# A helical minibinder against AlpA

The target was the prophage CP4-57 regulatory protein AlpA from Bradyrhizobium, and its designed partner was an 87-residue minibinder.

Target sequence: MKSAKFLGFSELRGRGIPLGRRQLDRLEAAGKFPRRVHISERRVGWVAEEIEAHVADKVANRCARIGST

Starting binder: SPPMRLYDLWSELGRIEDESGPSMSAEERRLFRQMNRTVERMEQTYEQIDELKAAGERGAELRRLERRARRLERRFRRLRREFRRRQ

Predicted structure:
Amino acid sequence: MKSAKFLGFSELRGRGIPLGRRQLDRLEAAGKFPRRVHISERRVGWVAEEIEAHVADKVANRCARIGST
Amino acid sequence: SPPMRLYDLWSELGRIEDESGPSMSAEERRLFRQMNRTVERMEQTYEQIDELKAAGERGAELRRLERRARRLERRFRRLRREFRRRQ
């Protein structure tokens, strides 16, 4: 049986995502970072798989040509 | 007191850093660091509480964690009051 794994803010920092709380707020509002979810009544964070996909997309886009058009 | 939500606490800490960070005194910075550490401990404690509840645990360990959460919430409120007094 699989369980969803969730990441808190401190766990994002531990994964090498150097964004501050206000930067995360702004990126999320702009649709440029995975949306925060309520994990429980008191907890909020991110679905780990969504963070992993976000990071993978950033790596893939590094290999794409930028600014050519 | 109503339970504290991490979302609200994270938002408050972010606002404080953005608005006050460049001008914090050493004592304000010390208190702010303690506030941040307290929220991190609250996050860990809430996670443990959620895990026990999901496993159906209703015993002494759950009650101990709930008391710990209340102590951390009181500590955060005390630190926040002291921080605000020094502003």

The site on AlpA included the helical residues F9, S10, E11, R21, R22 and R26, the strand residues S40, R43 and V44, and loop residues such as G8, R36, E41 and R42. All structures and binding outcomes described here were computed, not measured. Below, target residues are labelled as such, and all others belong to the binder. Mutations were carried forward only where stated.

## Around target F9 and S10

Trial 1 made the mutation E43V in helix 2. The starting design had no reliable placement on AlpA, so E43 had no assignable partners. The variant underperformed the start in silico. It could not be placed either, leaving no contacts to explain the difference.

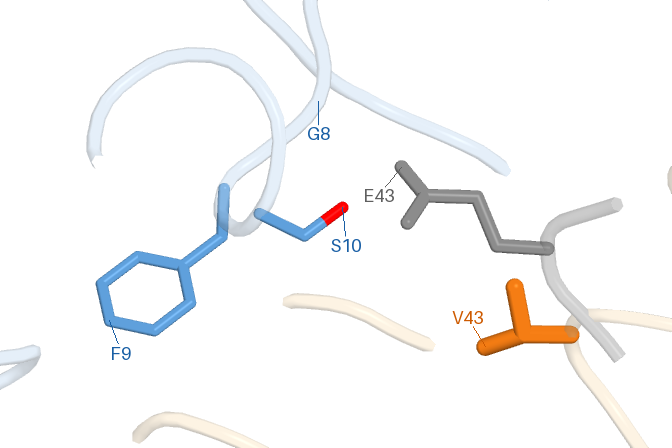
E43V near target G8, F9 and S10, with the old side chain gray, the new one orange and target residues blue. Only one of the repeated predictions is pictured each time, with dashes for its possible hydrogen bonds; some don't hold up in repeat predictions, and the text doesn't count them.

Trial 2 applied Y7Q and W10Y to the starting design, changing two helix 1 aromatics whose contacts were likewise undefined. The pair outperformed the start in silico by a wide margin and became the best design so far. Q7 hydrogen-bonded to target R36 and lay against target V44, while Y10 nestled against target F9, R21 and V44. Smaller side chains may have fitted this patch better, though neither mutation could be credited alone.

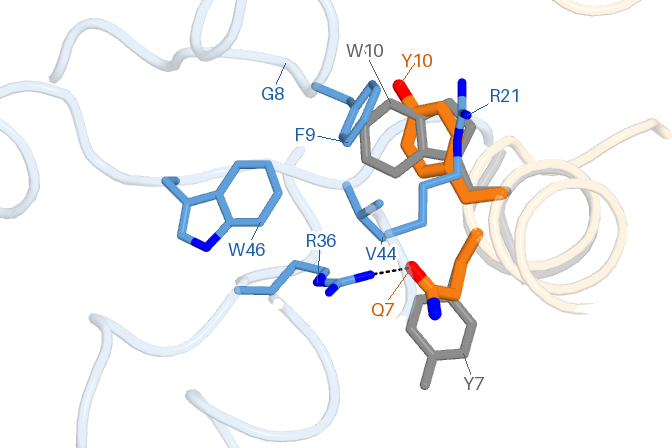
Y7Q and W10Y with target F9, R21, R36 and V44.

Trial 3 combined L6F, S11A and E43A. L6 had shared a backbone hydrogen bond with target R42 and leaned on target R43, while S11 had no lasting partner. E43 had touched target G8 and hydrogen-bonded to the target's F9 and S10 backbone and S10 side chain. The variant greatly underperformed in silico and lost its defined binding mode. Alanine could not accept hydrogen bonds as the carboxylate had, a plausible cause, although the bulkier F6 may also have interfered.

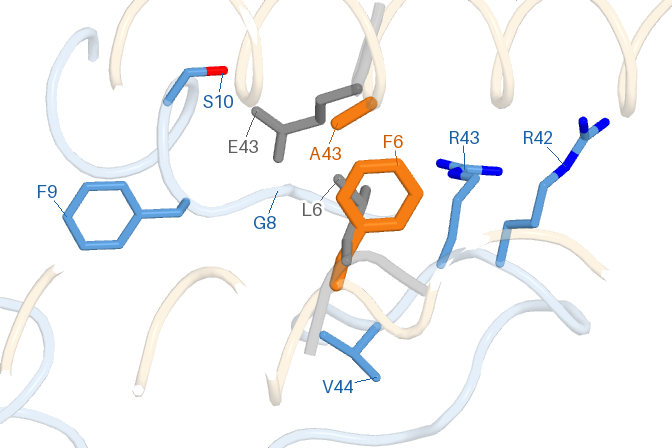
E43A and L6F overlaid on the earlier pose, with target F9, S10, R42 and R43.

In trial 4, E43K and E47K reversed two charges. E43 had held the target's F9–S10 segment, and E47 had rested on target R43, close to the like charge of target E11. In silico, the pair underperformed severely, with no dependable placement. Any relief of repulsion was probably outweighed by losing E43's hydrogen bonds or bringing lysine near target R43.

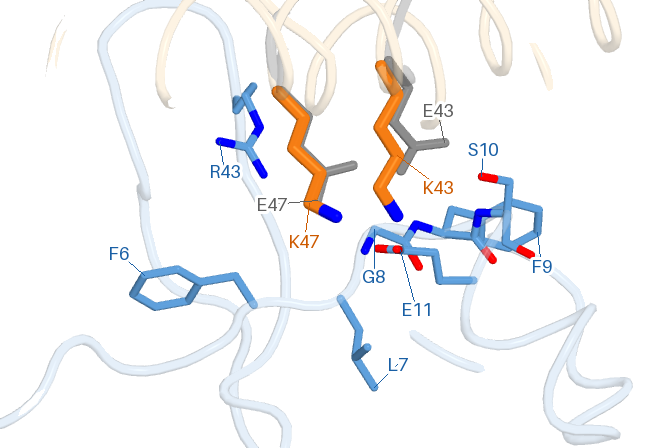
E43K and E47K overlaid on the earlier pose, with target F9, S10, E11 and R43.

## Helix 1 along target R21 and R22

Trial 5 paired R5Y with D18N. The loop residue R5 had grazed target E41 and R42, whereas D18 had lain against target R22 in a salt bridge. This variant heavily underperformed the best design so far in silico and could not be positioned with confidence. Neutralizing D18 may have removed a useful attraction, but its effect was not separated from that of R5Y.

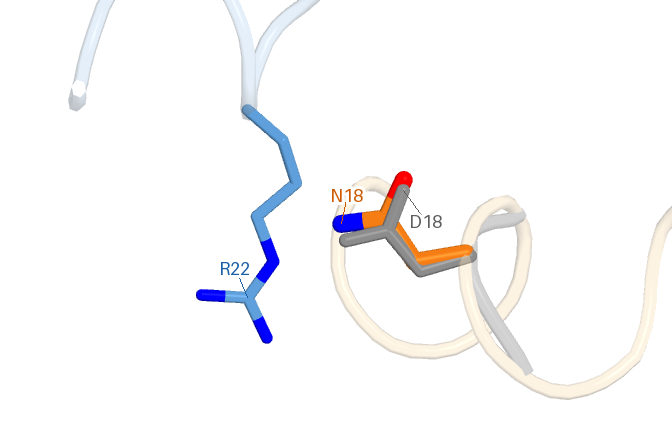
D18N overlaid on the earlier pose, beside target R22.

Trial 6 introduced R15P at a helix 1 position that had only brushed target R22. A large underperformance in silico followed, and no clear binding mode remained. So faint a contact did not explain the loss. Proline, which lacks a backbone NH, may have disturbed the helix in this particular sequence.

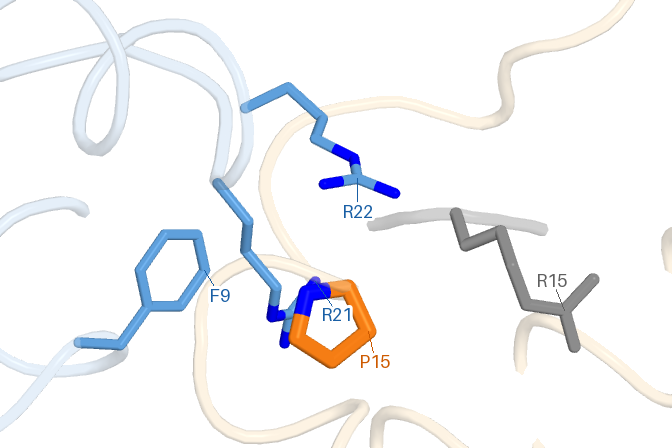
R15P overlaid on the earlier pose, with target F9, R21 and R22.

Trial 7 brought together Y10D, L13I and Y46L. Y10 had contacted target F9, R21 and V44, L13 had met target R21, and Y46 had lain along target R42 and R43. The variant roughly matched the best design so far in silico and was not kept. I13 and L46 preserved their predecessors' contacts, while D10 retained only target R21, adding a salt bridge. That ion pair may have offset the reduced packing and the loss of Q7's hydrogen bond to target R36.

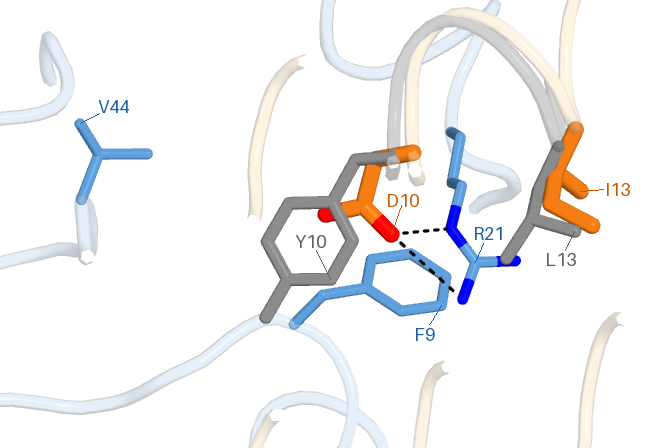
Y10D and L13I with target F9, R21 and V44.

## Helix 2 along target R42 and R43

Trial 8 made I49D, replacing a hydrophobic residue that had scarcely reached target R42. It outperformed the best design so far in silico and was carried forward. D49 formed a salt bridge with target R42, while E66 lost its own bridge to that arginine and E43 lost contact with target G8 and F9. An acid at position 49 apparently served the arginine well enough to outweigh those losses.

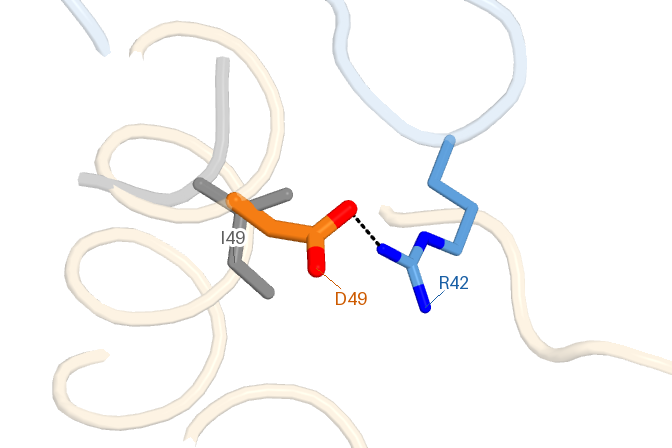
I49D beside target R42.

Trial 9 combined L6I, R15Q and E47D. L6 had engaged the target's R42 backbone and R43, R15 had skimmed target R22, and E47 had touched target R43 near target E11. Together the mutations underperformed sharply in silico, leaving the complex undefined. Branching near the backbone at position 6 or shorter reach at 47 might have mattered, but no single cause was isolated.

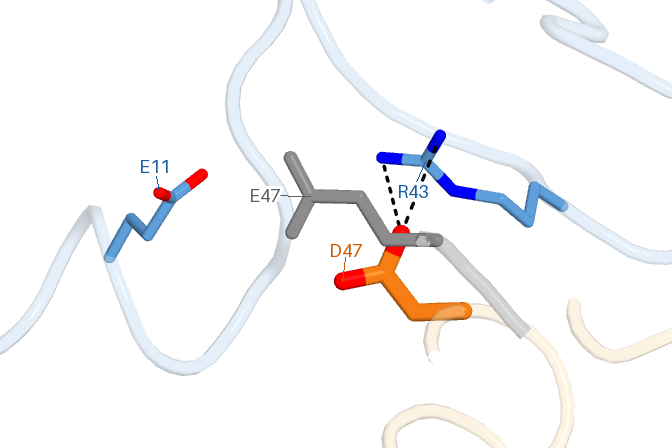
E47D with target E11 and R43.

In trial 10, D50L replaced an aspartate that had hydrogen-bonded to target S40 and formed a salt bridge with target R43. The mutant underperformed in silico by a large margin and had no reliable placement. Leucine could supply neither interaction, suggesting that this carboxylate anchored helix 2.

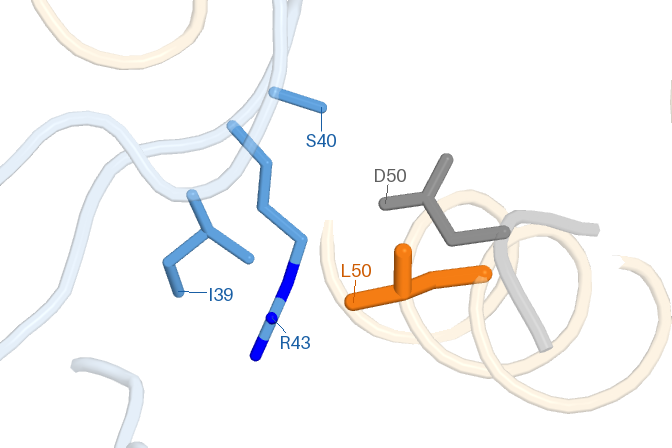
D50L with target I39, S40 and R43.

## Facing target R22 and R26

Trial 11 lengthened an acid with D18E. By then, D18 lay against target R22 and formed salt bridges with both target R22 and R26. The glutamate version outperformed it in silico and became the best design so far. Its partners were unchanged, so the contacts did not explain the gain, though the extra methylene may have eased the geometry.

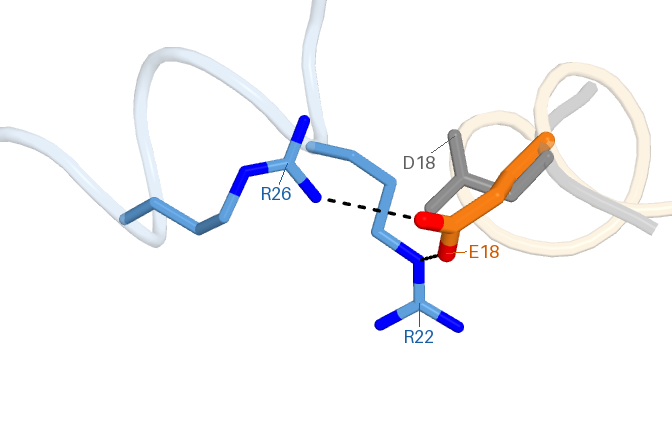
D18E with target R22 and R26.

Trial 12, E18R, reversed the charge that paired with those two arginines. In silico it underperformed badly. R18 made only glancing contact with target R22, both salt bridges vanished, and Y10 lost a hydrogen bond to the target F9 backbone. Charge repulsion was the likely cause, and a new bridge from E40 to target R13 did not compensate.

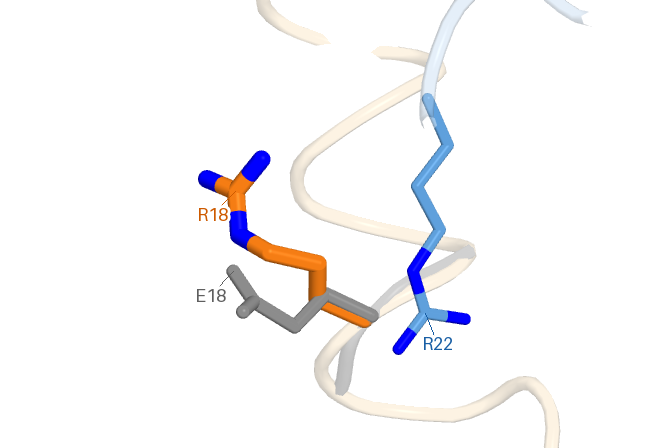
E18R beside target R22, with the old binder overlaid on the new pose.

Trial 13 combined R15P, P22A and K53E. R15 had lightly touched target R22, the binder's P22 had no steady partner, and K53 had sat near the like charge of target R42. The combination outperformed the best design so far in silico, and all three mutations were kept. P15 now rested on target R22, while A22 and E53 made no lasting contacts. E17 gained a salt bridge and a backbone hydrogen bond with target R21, although E18 lost its bridge to target R22.

Since R15P alone had been harmful, its effect apparently depended on the surrounding sequence. Removing the other proline may have let helix 1 accommodate it, and K53E may have relieved repulsion.

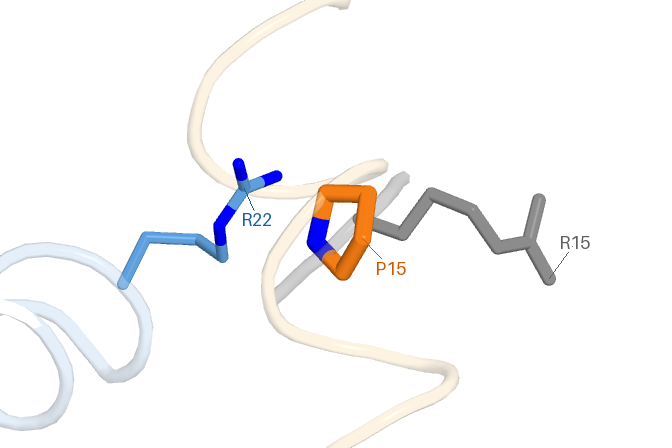
R15P beside target R22.

Trial 14, E18G, removed a side chain that had lain against target R22 and paired with target R26. The result was a steep underperformance in silico. G18 had no persistent contact, and Y10 lost its hydrogen bond to target F9. Both the missing charge and glycine's weak helix preference probably contributed.

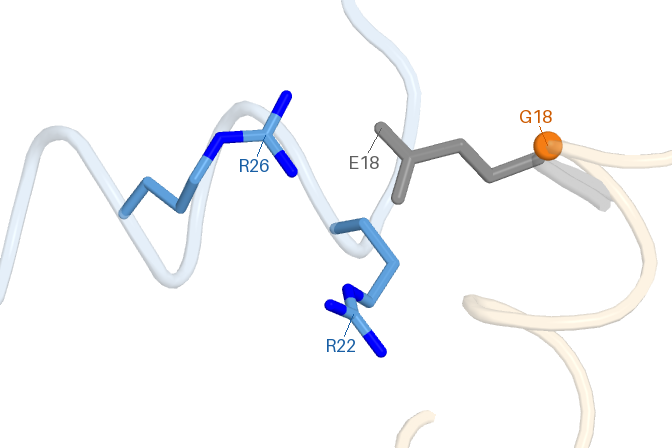
E18G with target R22 and R26.

## Around target R21 and S10

Trial 15 made L13V where leucine had pressed against target R21. Valine greatly underperformed leucine in silico. It hardly reached target R21, Y10 lost its packing there and its hydrogen bond to target F9, and R5 lost a salt bridge to target E41. Because the similarly branched isoleucine had kept the contact in trial 7, insufficient length was the likelier explanation.

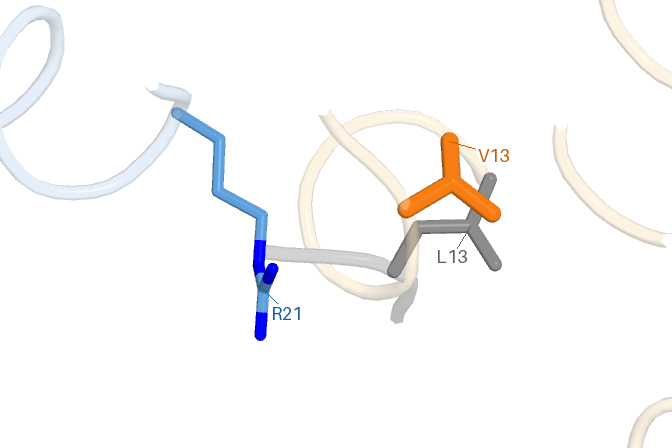
L13V beside target R21.

Trial 16 introduced E40Y at a residue resting on target S10. The variant performed about level with the best design so far in silico and was not retained. Y40 kept that contact, suggesting that it did not require a charge. Elsewhere, E43 approached the like-charged target E11, and R5 lost its bridge to target E41.

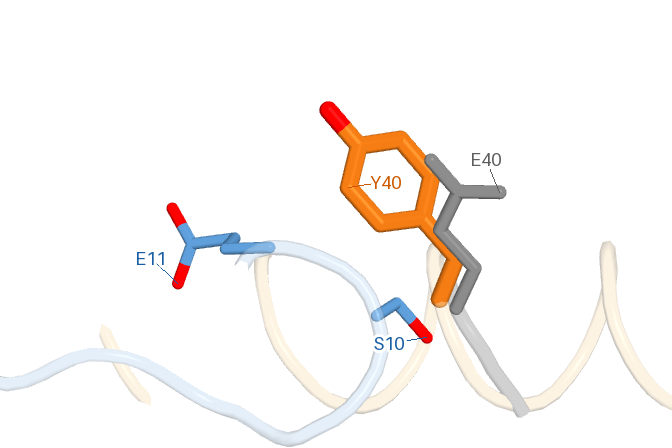
E40Y with target S10 and E11.

Trial 17 combined P15D, E17W and Y46Q. P15 had contacted target R22, E17 had held both the backbone and side chain of target R21, and Y46 had covered target R42 and R43. The variant underperformed drastically in silico, without a trustworthy binding mode. Losing E17's carboxylate or Y46's broad surface could have been responsible, but the three effects were inseparable.

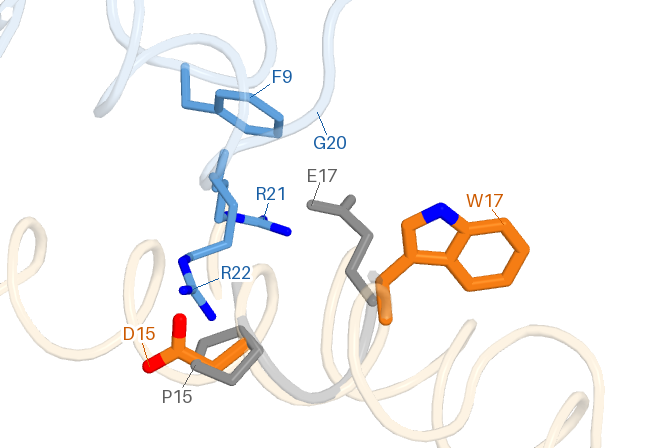
E17W and P15D overlaid on the earlier pose, with target F9, G20, R21 and R22.

## The interface as a whole

The best design overall came from trial 13 and far outperformed the start in silico, with a confidently predicted interface. It carried Y7Q, W10Y, R15P, D18E, P22A, I49D and K53E.

Final binder: SPPMRLQDLYSELGPIEEESGASMSAEERRLFRQMNRTVERMEQTYEQDDELEAAGERGAELRRLERRARRLERRFRRLRREFRRRQ

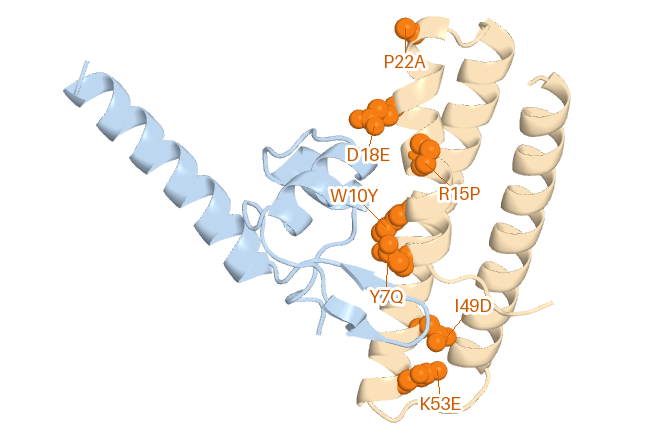
The final complex, with the target pale blue, the binder pale orange and side chains that differ from the start as orange spheres.

The predictions favored acids facing AlpA's arginines. The clearest cases were glutamate at 18 near target R22 and R26, aspartate at 49 for target R42, and aspartate at 50 for target S40 and R43. Less direct evidence supported E17 against target R21 and E43 as a hydrogen-bond acceptor at target S10.

Between these polar anchors, the predictions favored a leucine-sized residue at 13 and the Q7–Y10 pair over target V44, with L6 and Y46 lying along target R42 and R43. Position 40 tolerated tyrosine, and positions 10 and 46 accepted aspartate and leucine in one combination. The predictions disfavored arginine or glycine at 18, leucine at 50, a shortened side chain at 13, and proline at 15 without accompanying changes.